Mutating a nanobody against an RnfH family protein

The target was an RnfH family protein from Undibacterium.

Target sequence: MDKQFMQRIKIELCYALPNASPVLIPLLVESGTKPQQVMAYLSAPQLNDVQSLLQNHSVWAVFGKKKNADYCLLEGDRLELCRPLIADPMSARRLRAKREHKSGKM

Starting nanobody, numbered sequentially along the chain: EVQLVESGGGLVQPGGSLRLSCAASGVTSDTLIVGWFRQAPGKGREFVATHVVLRSLERTNYADSVKGRFTISRDNAGNSVYLQMNSLRAEDTAVYYCLFVLPATSGDSGPKFYWGQGTQVTVSS

Here is the predicted structure of the unmutated complex.
Amino acid sequence: MDKQFMQRIKIELCYALPNASPVLIPLLVESGTKPQQVMAYLSAPQLNDVQSLLQNHSVWAVFGKKKNADYCLLEGDRLELCRPLIADPMSARRLRAKREHKSGKM
Amino acid sequence: EVQLVESGGGLVQPGGSLRLSCAASGVTSDTLIVGWFRQAPGKGREFVATHVVLRSLERTNYADSVKGRFTISRDNAGNSVYLQMNSLRAEDTAVYYCLFVLPATSGDSGPKFYWGQGTQVTVSS
């Protein structure tokens, strides 16, 4: 009986679809869970949102720091699915000079 | 080189049954999520069913519109996934796609989403 070795940790998942308010989802996941494995705990609508963001090159971050696939989540982590600050060459890049820099955390 | 091949679609009368199969090749890591989505003419791709295995977590999810009628399953090796569709209705008419979600194989890559080519299911009198 190994139930005492199965620990759960509390995290928050945060993401925003384009032009939408941020979604904040508290989750209770098994210790050792990695960012991409959080998808196993989501409802179908939430999974669809996350899939869409990942297909559009969003990246996993925790408290604004990009995390690789091997990072194990910790109690209290806020896991974020952040779009990179990407200037669209045709629109945003030409306007951006003054307002976007140094705040490059997500 | 992951490739997914769906089969088992076809024409069936309302109330009938079909069993879809999705055979995966080139899978070299544990699959996190397998599933089925569908797309009816003029509509976006719609969730149908998923099966998730992660350590002690095992979860099966269905869209409300198919609960009690559709059953997702896998073979023991996990290389094939199936969708048993019973009590079919006209609104189930769609192209059905299988999905495999595999964990990243290198540091900065996100998970990989692999879709099959689709198999047509038509429910008509």

Every structure and outcome here was a computed prediction, and none was measured at the bench.

Step 1 was F113T, in the binder's CDR3, where the phenylalanine lay against target M39, Q51 and L54. The variant was predicted to bind more weakly than the starting design and was set aside. It could not be placed reliably on the target. Threonine was probably too short to cover the surface that the ring had reached.

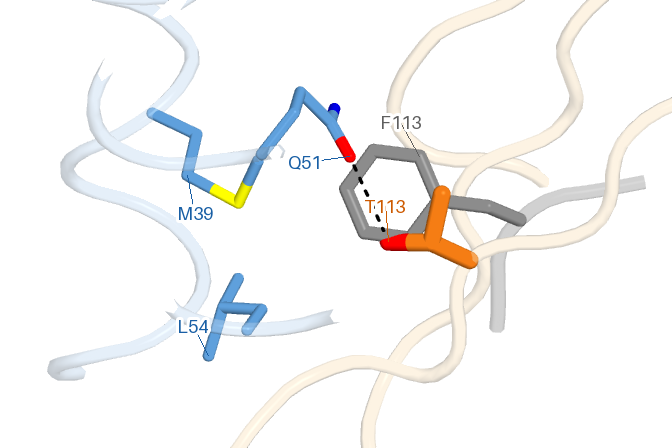
F113T beside target M39, Q51 and L54, with the old side chain gray, the new one orange and target residues blue. Dashes in these pictures mark polar contacts in a single prediction; a bond that most other predictions lack is treated as absent in the text.

Step 2, L54P, changed a binder CDR2 leucine that rested on target Q37 and A40. Predicted binding was far weaker, and no dependable complex emerged. Proline has less reach than leucine and restricts the backbone, so lost packing or a distorted loop could have been responsible.

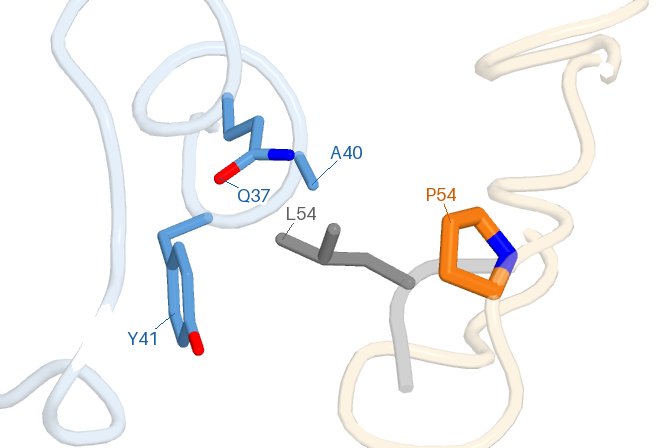
L54P laid onto the earlier design's pose, near target Q37, A40 and Y41.

Step 3 returned to the binder's ring over target M39, Q51 and L54 with F113R. This design was expected to bind far more weakly than the start. Its placement was uncertain, but a charged side chain plausibly suited the nonpolar methionine and leucine poorly, despite its length.

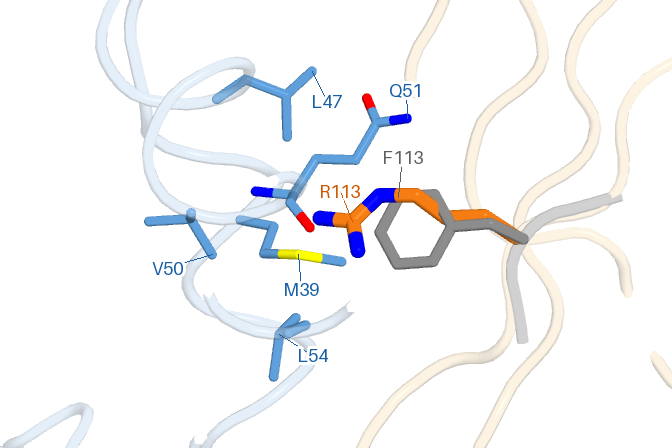
F113R superimposed on the earlier design's pose, with target M39, L47, V50, Q51 and L54.

In step 4, S56R replaced a CDR2 serine that hydrogen-bonded to target E30. The variant was predicted to bind about as tightly as before, and serine was retained. Arginine found no lasting partner, even with the acidic E30 nearby. Elsewhere, binder T50 met target L47 while binder P111 left target M39, so gains and losses may have balanced.

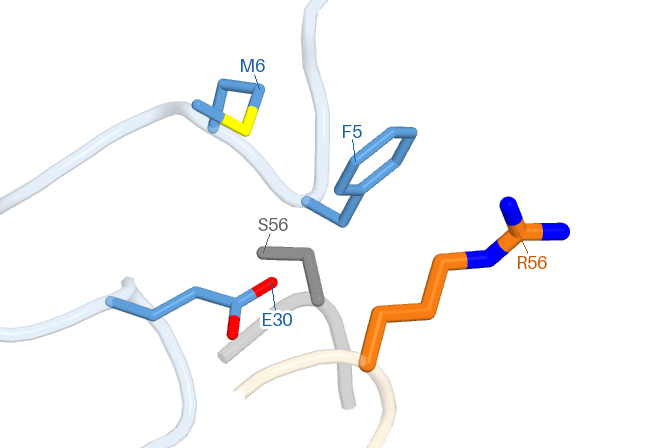
S56R with target F5, M6 and E30.

Step 5 made L102Y, at a CDR3 position with no consistent target contact. Predicted binding was essentially unchanged, and the starting design stayed in place. Tyrosine did not engage the target either, which probably explained the indifference.

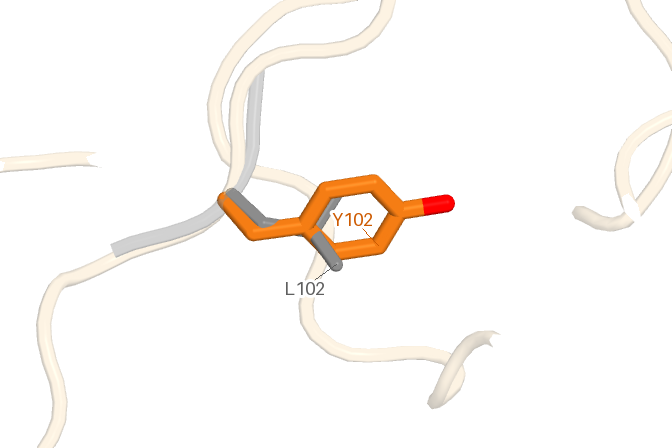
L102Y, with no target residue near enough to draw.

Step 6, S56G, removed the binder side chain that hydrogen-bonded to target E30. The design was modelled as binding more weakly, without a trustworthy placement. Loss of that bond alone seemed an unlikely cause, since arginine had given it up at no apparent cost. Glycine may also have loosened the loop.

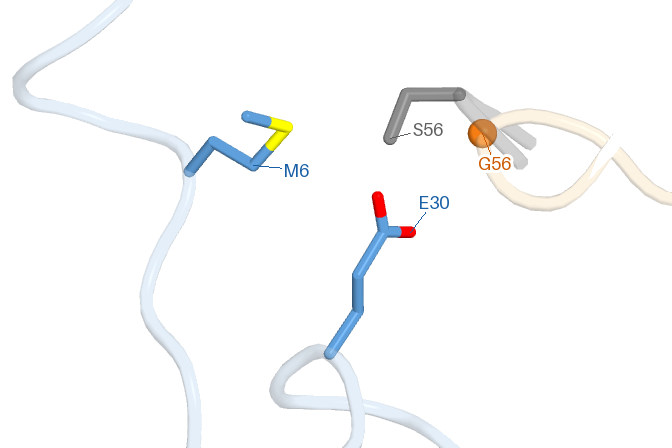
S56G laid onto the earlier design's pose, beside target M6 and E30.

Step 7 was S106G, at a CDR3 serine that had no regular partner on the target. The variant was predicted to bind more tightly and became the best design so far, so S106G was carried forward. Glycine only grazed target D70, while binder F113 gained packing against target Q55. Extra backbone freedom may have let CDR3 settle more favorably.

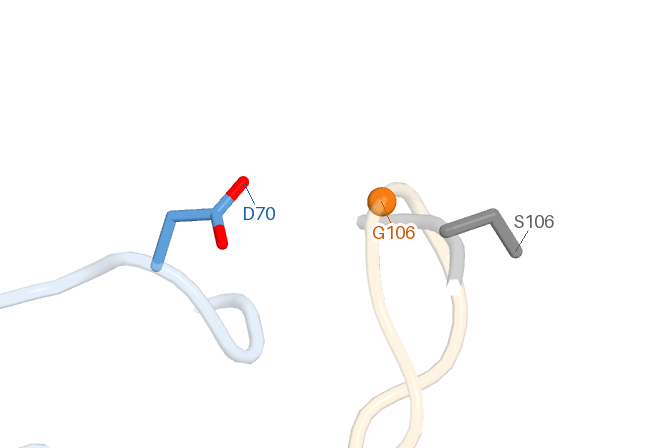
S106G near target D70.

Step 8 added L54S to the S106G design, replacing the binder leucine against target Q37 and A40. Computed binding became far weaker, and the nanobody had no well-defined position. Serine lacks proline's backbone restriction, so the two results together suggested that leucine's nonpolar bulk itself mattered.

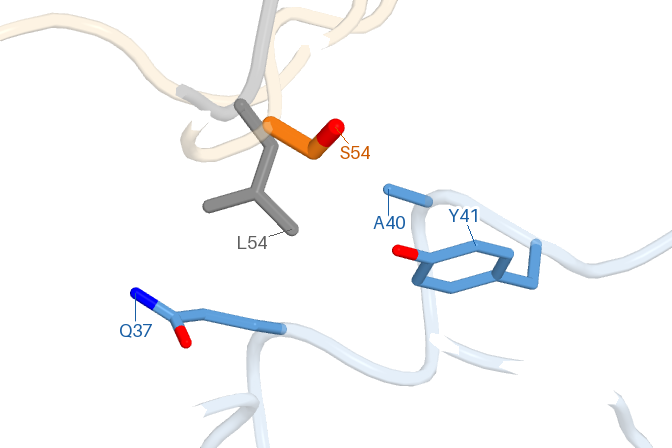
L54S overlaid on the earlier design's pose, with target Q37, A40 and Y41.

In step 9, F113A reduced to a methyl group the binder side chain that now covered target M39, Q51, L54 and Q55. It was predicted to bind far more weakly than the best design so far. No reliable arrangement was found. Alongside threonine and arginine, alanine pointed to a need for a large hydrophobic group here.

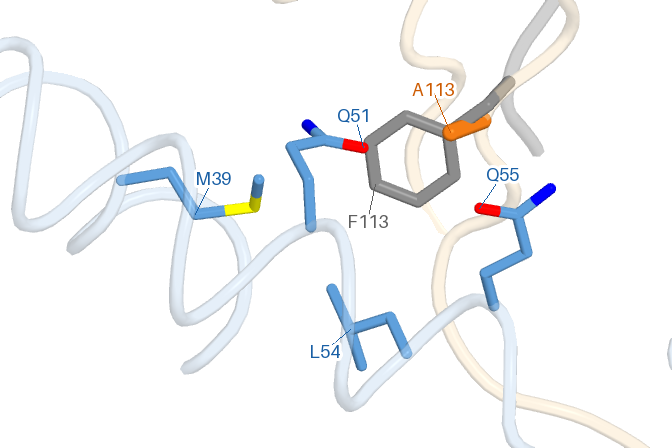
F113A with target M39, Q51, L54 and Q55.

Step 10, R59Y, exchanged a CDR2 arginine that hydrogen-bonded to the backbone of target A40 and Y41. The prediction was for much weaker binding, with the complex left uncertain. Arginine's flexible chain can bring hydrogen-bond donors to backbone carbonyls, and a rigid tyrosine ring may have fitted that space poorly.

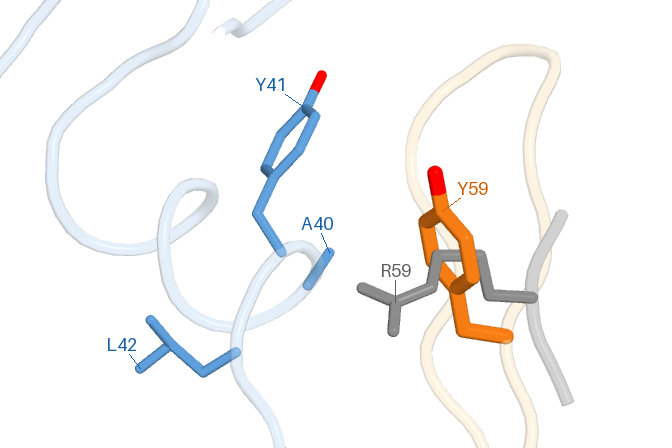
R59Y beside target A40, Y41 and L42.

Step 11 moved to CDR1 with I33T, where the isoleucine sat against target M39 and L47. This variant was expected to bind far more weakly, and its contacts could not be assigned with confidence. Threonine keeps the branched shape but is smaller and carries a hydroxyl, probably a poor match for these hydrophobic neighbors.

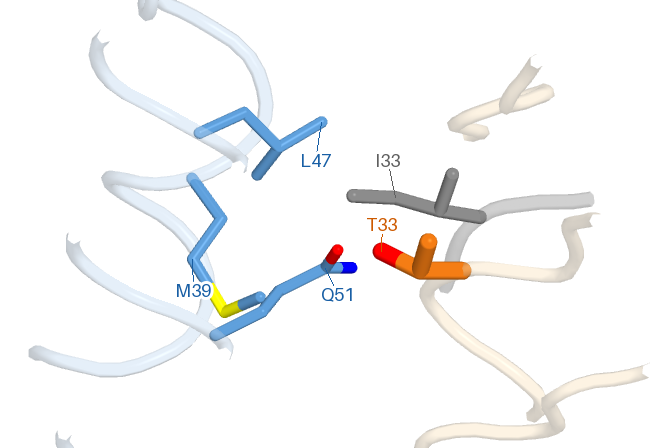
I33T with target M39, L47 and Q51.

Step 12 was G110R, at a CDR3 glycine that lightly brushed target Q36, L54 and W60. Predicted binding weakened, and glycine stayed. The arginine did hydrogen-bond to target H57, binder P103 packed against target Q36, and binder G106 formed a backbone-to-backbone hydrogen bond with target A69. These added contacts did not explain the decline, though a large side chain might have strained the loop.

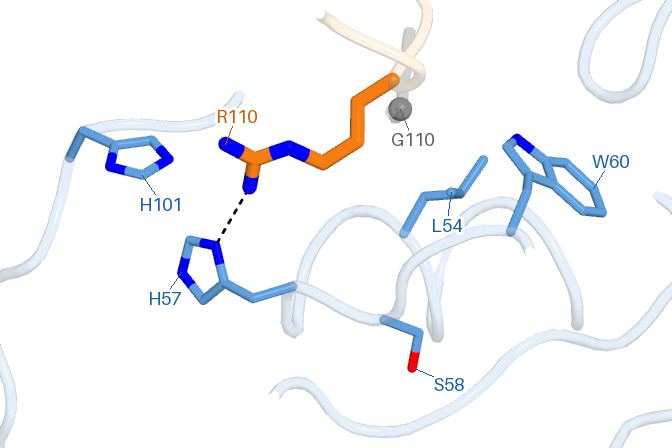
G110R among target L54, H57, S58, W60 and H101.

In step 13, S56V altered the CDR2 serine, which in the S106G design only skimmed target E30. The variant was computed to bind far more weakly and had no convincing placement. So faint a contact could hardly account for that loss. Valine, branched close to the backbone, may have disfavored the loop's shape.

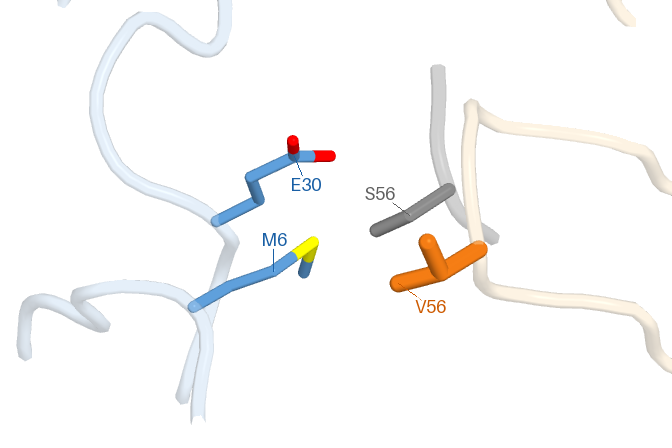
S56V near target M6 and E30.

Step 14, L54F, put an aromatic ring in place of the binder leucine on target Q37 and A40. Weaker binding was predicted. Phenylalanine kept the contact with Q37 but not with A40. Binder R55 lost its salt bridge to target E30 and gained a hydrogen bond to the backbone of target S31, while binder L32 reached target Q36 and binder F113 left target Q55. The ring seemed to shift its neighbors, suggesting that this position needed leucine's shape as well as its nonpolar character.

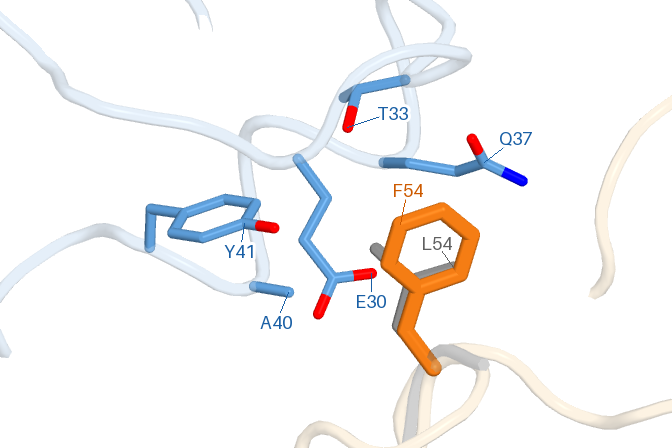
L54F with target E30, T33, Q37, A40 and Y41.

Step 15 made S56N, again at the binder serine in glancing contact with target E30. The design was predicted to bind much more weakly, and no settled complex was obtained. Keeping a polar side chain was evidently insufficient. The contacts did not explain why arginine, tried before S106G was adopted, had been tolerated when glycine, valine and asparagine were not.

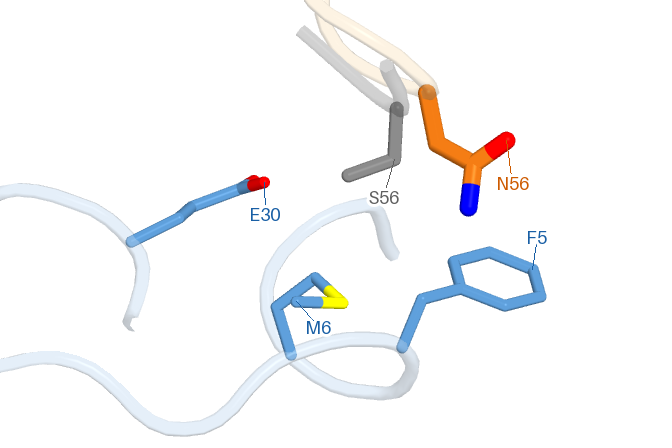
S56N beside target F5, M6 and E30.

Step 16 was R55K, at the CDR2 arginine that formed a salt bridge with target E30, lay against it, and hydrogen-bonded to target T33 and Q37. Modelled binding was far weaker, with no secure placement. Lysine preserved the positive charge, but its amine probably could not bridge these partners as arginine's broad guanidinium group had.

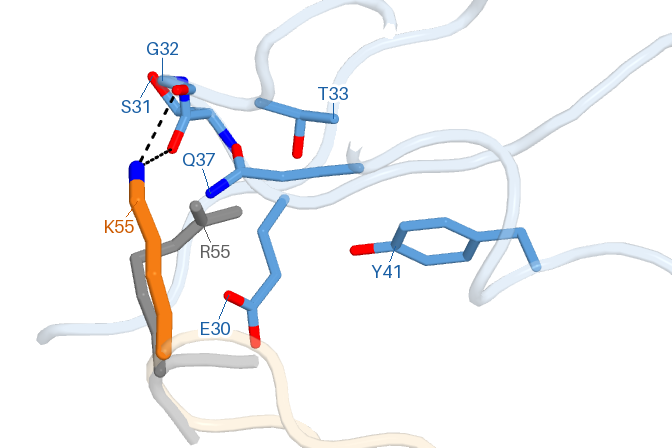
R55K with target E30, S31, G32, T33, Q37 and Y41.

In step 17, L32Q replaced a CDR1 leucine that leaned on target Q37. The variant was expected to bind far more weakly, and its position on the target was unresolved. Although Q37 has a polar tip, leucine may have been covering its nonpolar stem, a role less suited to glutamine.

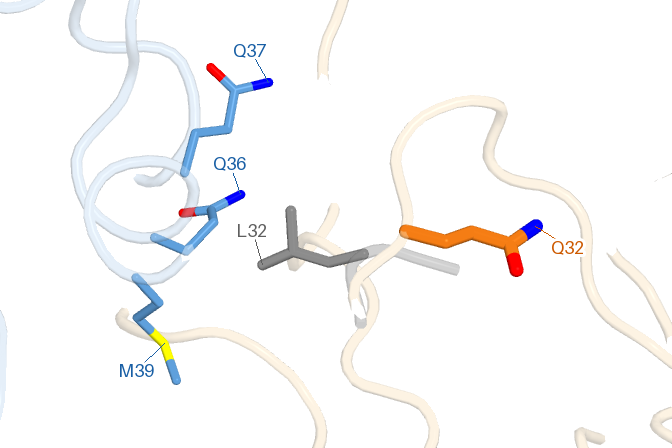
L32Q near target Q36, Q37 and M39.

Step 18, P103L, changed a CDR3 proline that made only marginal contact with target Q36. This design was predicted to bind far more tightly than the best design so far, and the mutation was kept. Leucine packed against target Q36 and Q37, binder L32 reached target A40, and the backbone of binder G110 hydrogen-bonded to target W60. In exchange, binder R59 lost its bond to the backbone of target Y41, and binder F113 left target L54 and Q55. The gain probably reflected better coverage of the target helix, perhaps helped by release of proline's constraint on the loop.

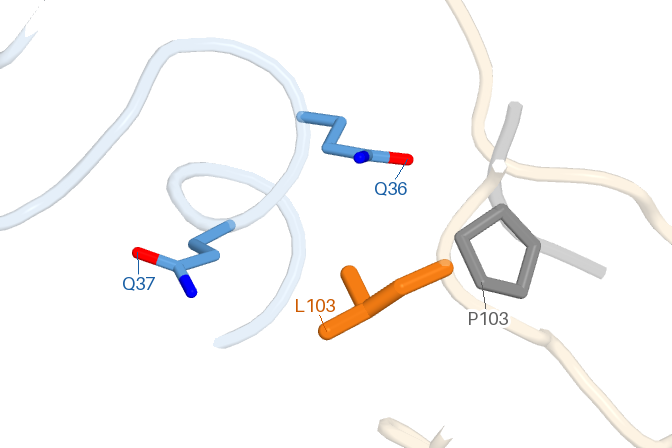
P103L with target Q36 and Q37.

The best design overall was S106G/P103L. It was predicted to bind far more tightly than the starting nanobody, and its interface was modelled with confidence.

Final sequence: EVQLVESGGGLVQPGGSLRLSCAASGVTSDTLIVGWFRQAPGKGREFVATHVVLRSLERTNYADSVKGRFTISRDNAGNSVYLQMNSLRAEDTAVYYCLFVLLATGGDSGPKFYWGQGTQVTVSS

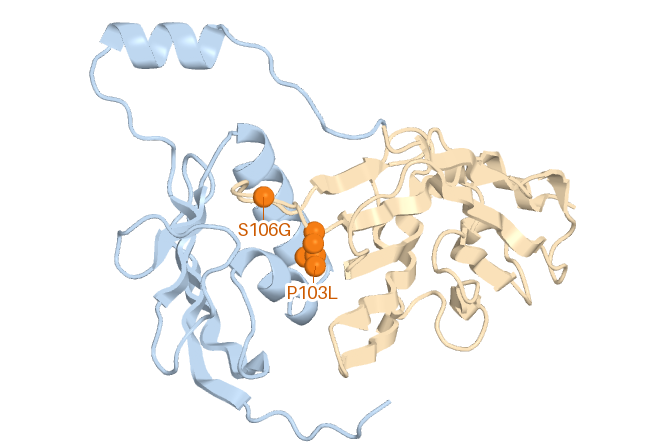
The whole final complex, with the target pale blue, the binder pale orange and the S106G/P103L changes as orange spheres.

Taken together, the predictions favored a binder that laid nonpolar side chains across the target's helical surface from Q36 to L54. In the final design, binder L32, V52, L54, L57 and L103 covered the stretch from target Q36 to Y41, and framework F47 met target A44. Binder I33 and F113 lay against target M39 and L47, while binder P111 touched target Q36, M39 and L54. Where alternatives were tried, the preferred binder residues were leucine at 32, 54 and 103, isoleucine at 33 and phenylalanine at 113.

Among polar contacts, the predictions favored arginine at binder position 55, linking target E30, T33 and Q37, with serine retained beside it at 56. Arginine was also preferred to tyrosine at binder position 59, although it was no longer a steady contact in the final complex. CDR3 did best with glycine at 106 and 110, and it used its backbone to hydrogen-bond to target Q36 through A104 and to target W60 through S109 and G110.

The changes to avoid, by these predictions, were smaller, polar or charged replacements for the binder's hydrophobic contacts, proline or phenylalanine at 54, lysine at 55, and glycine, valine or asparagine at 56. Both predicted gains came from CDR3 positions that had made little or no contact, whereas no replacement of an established contact improved the design.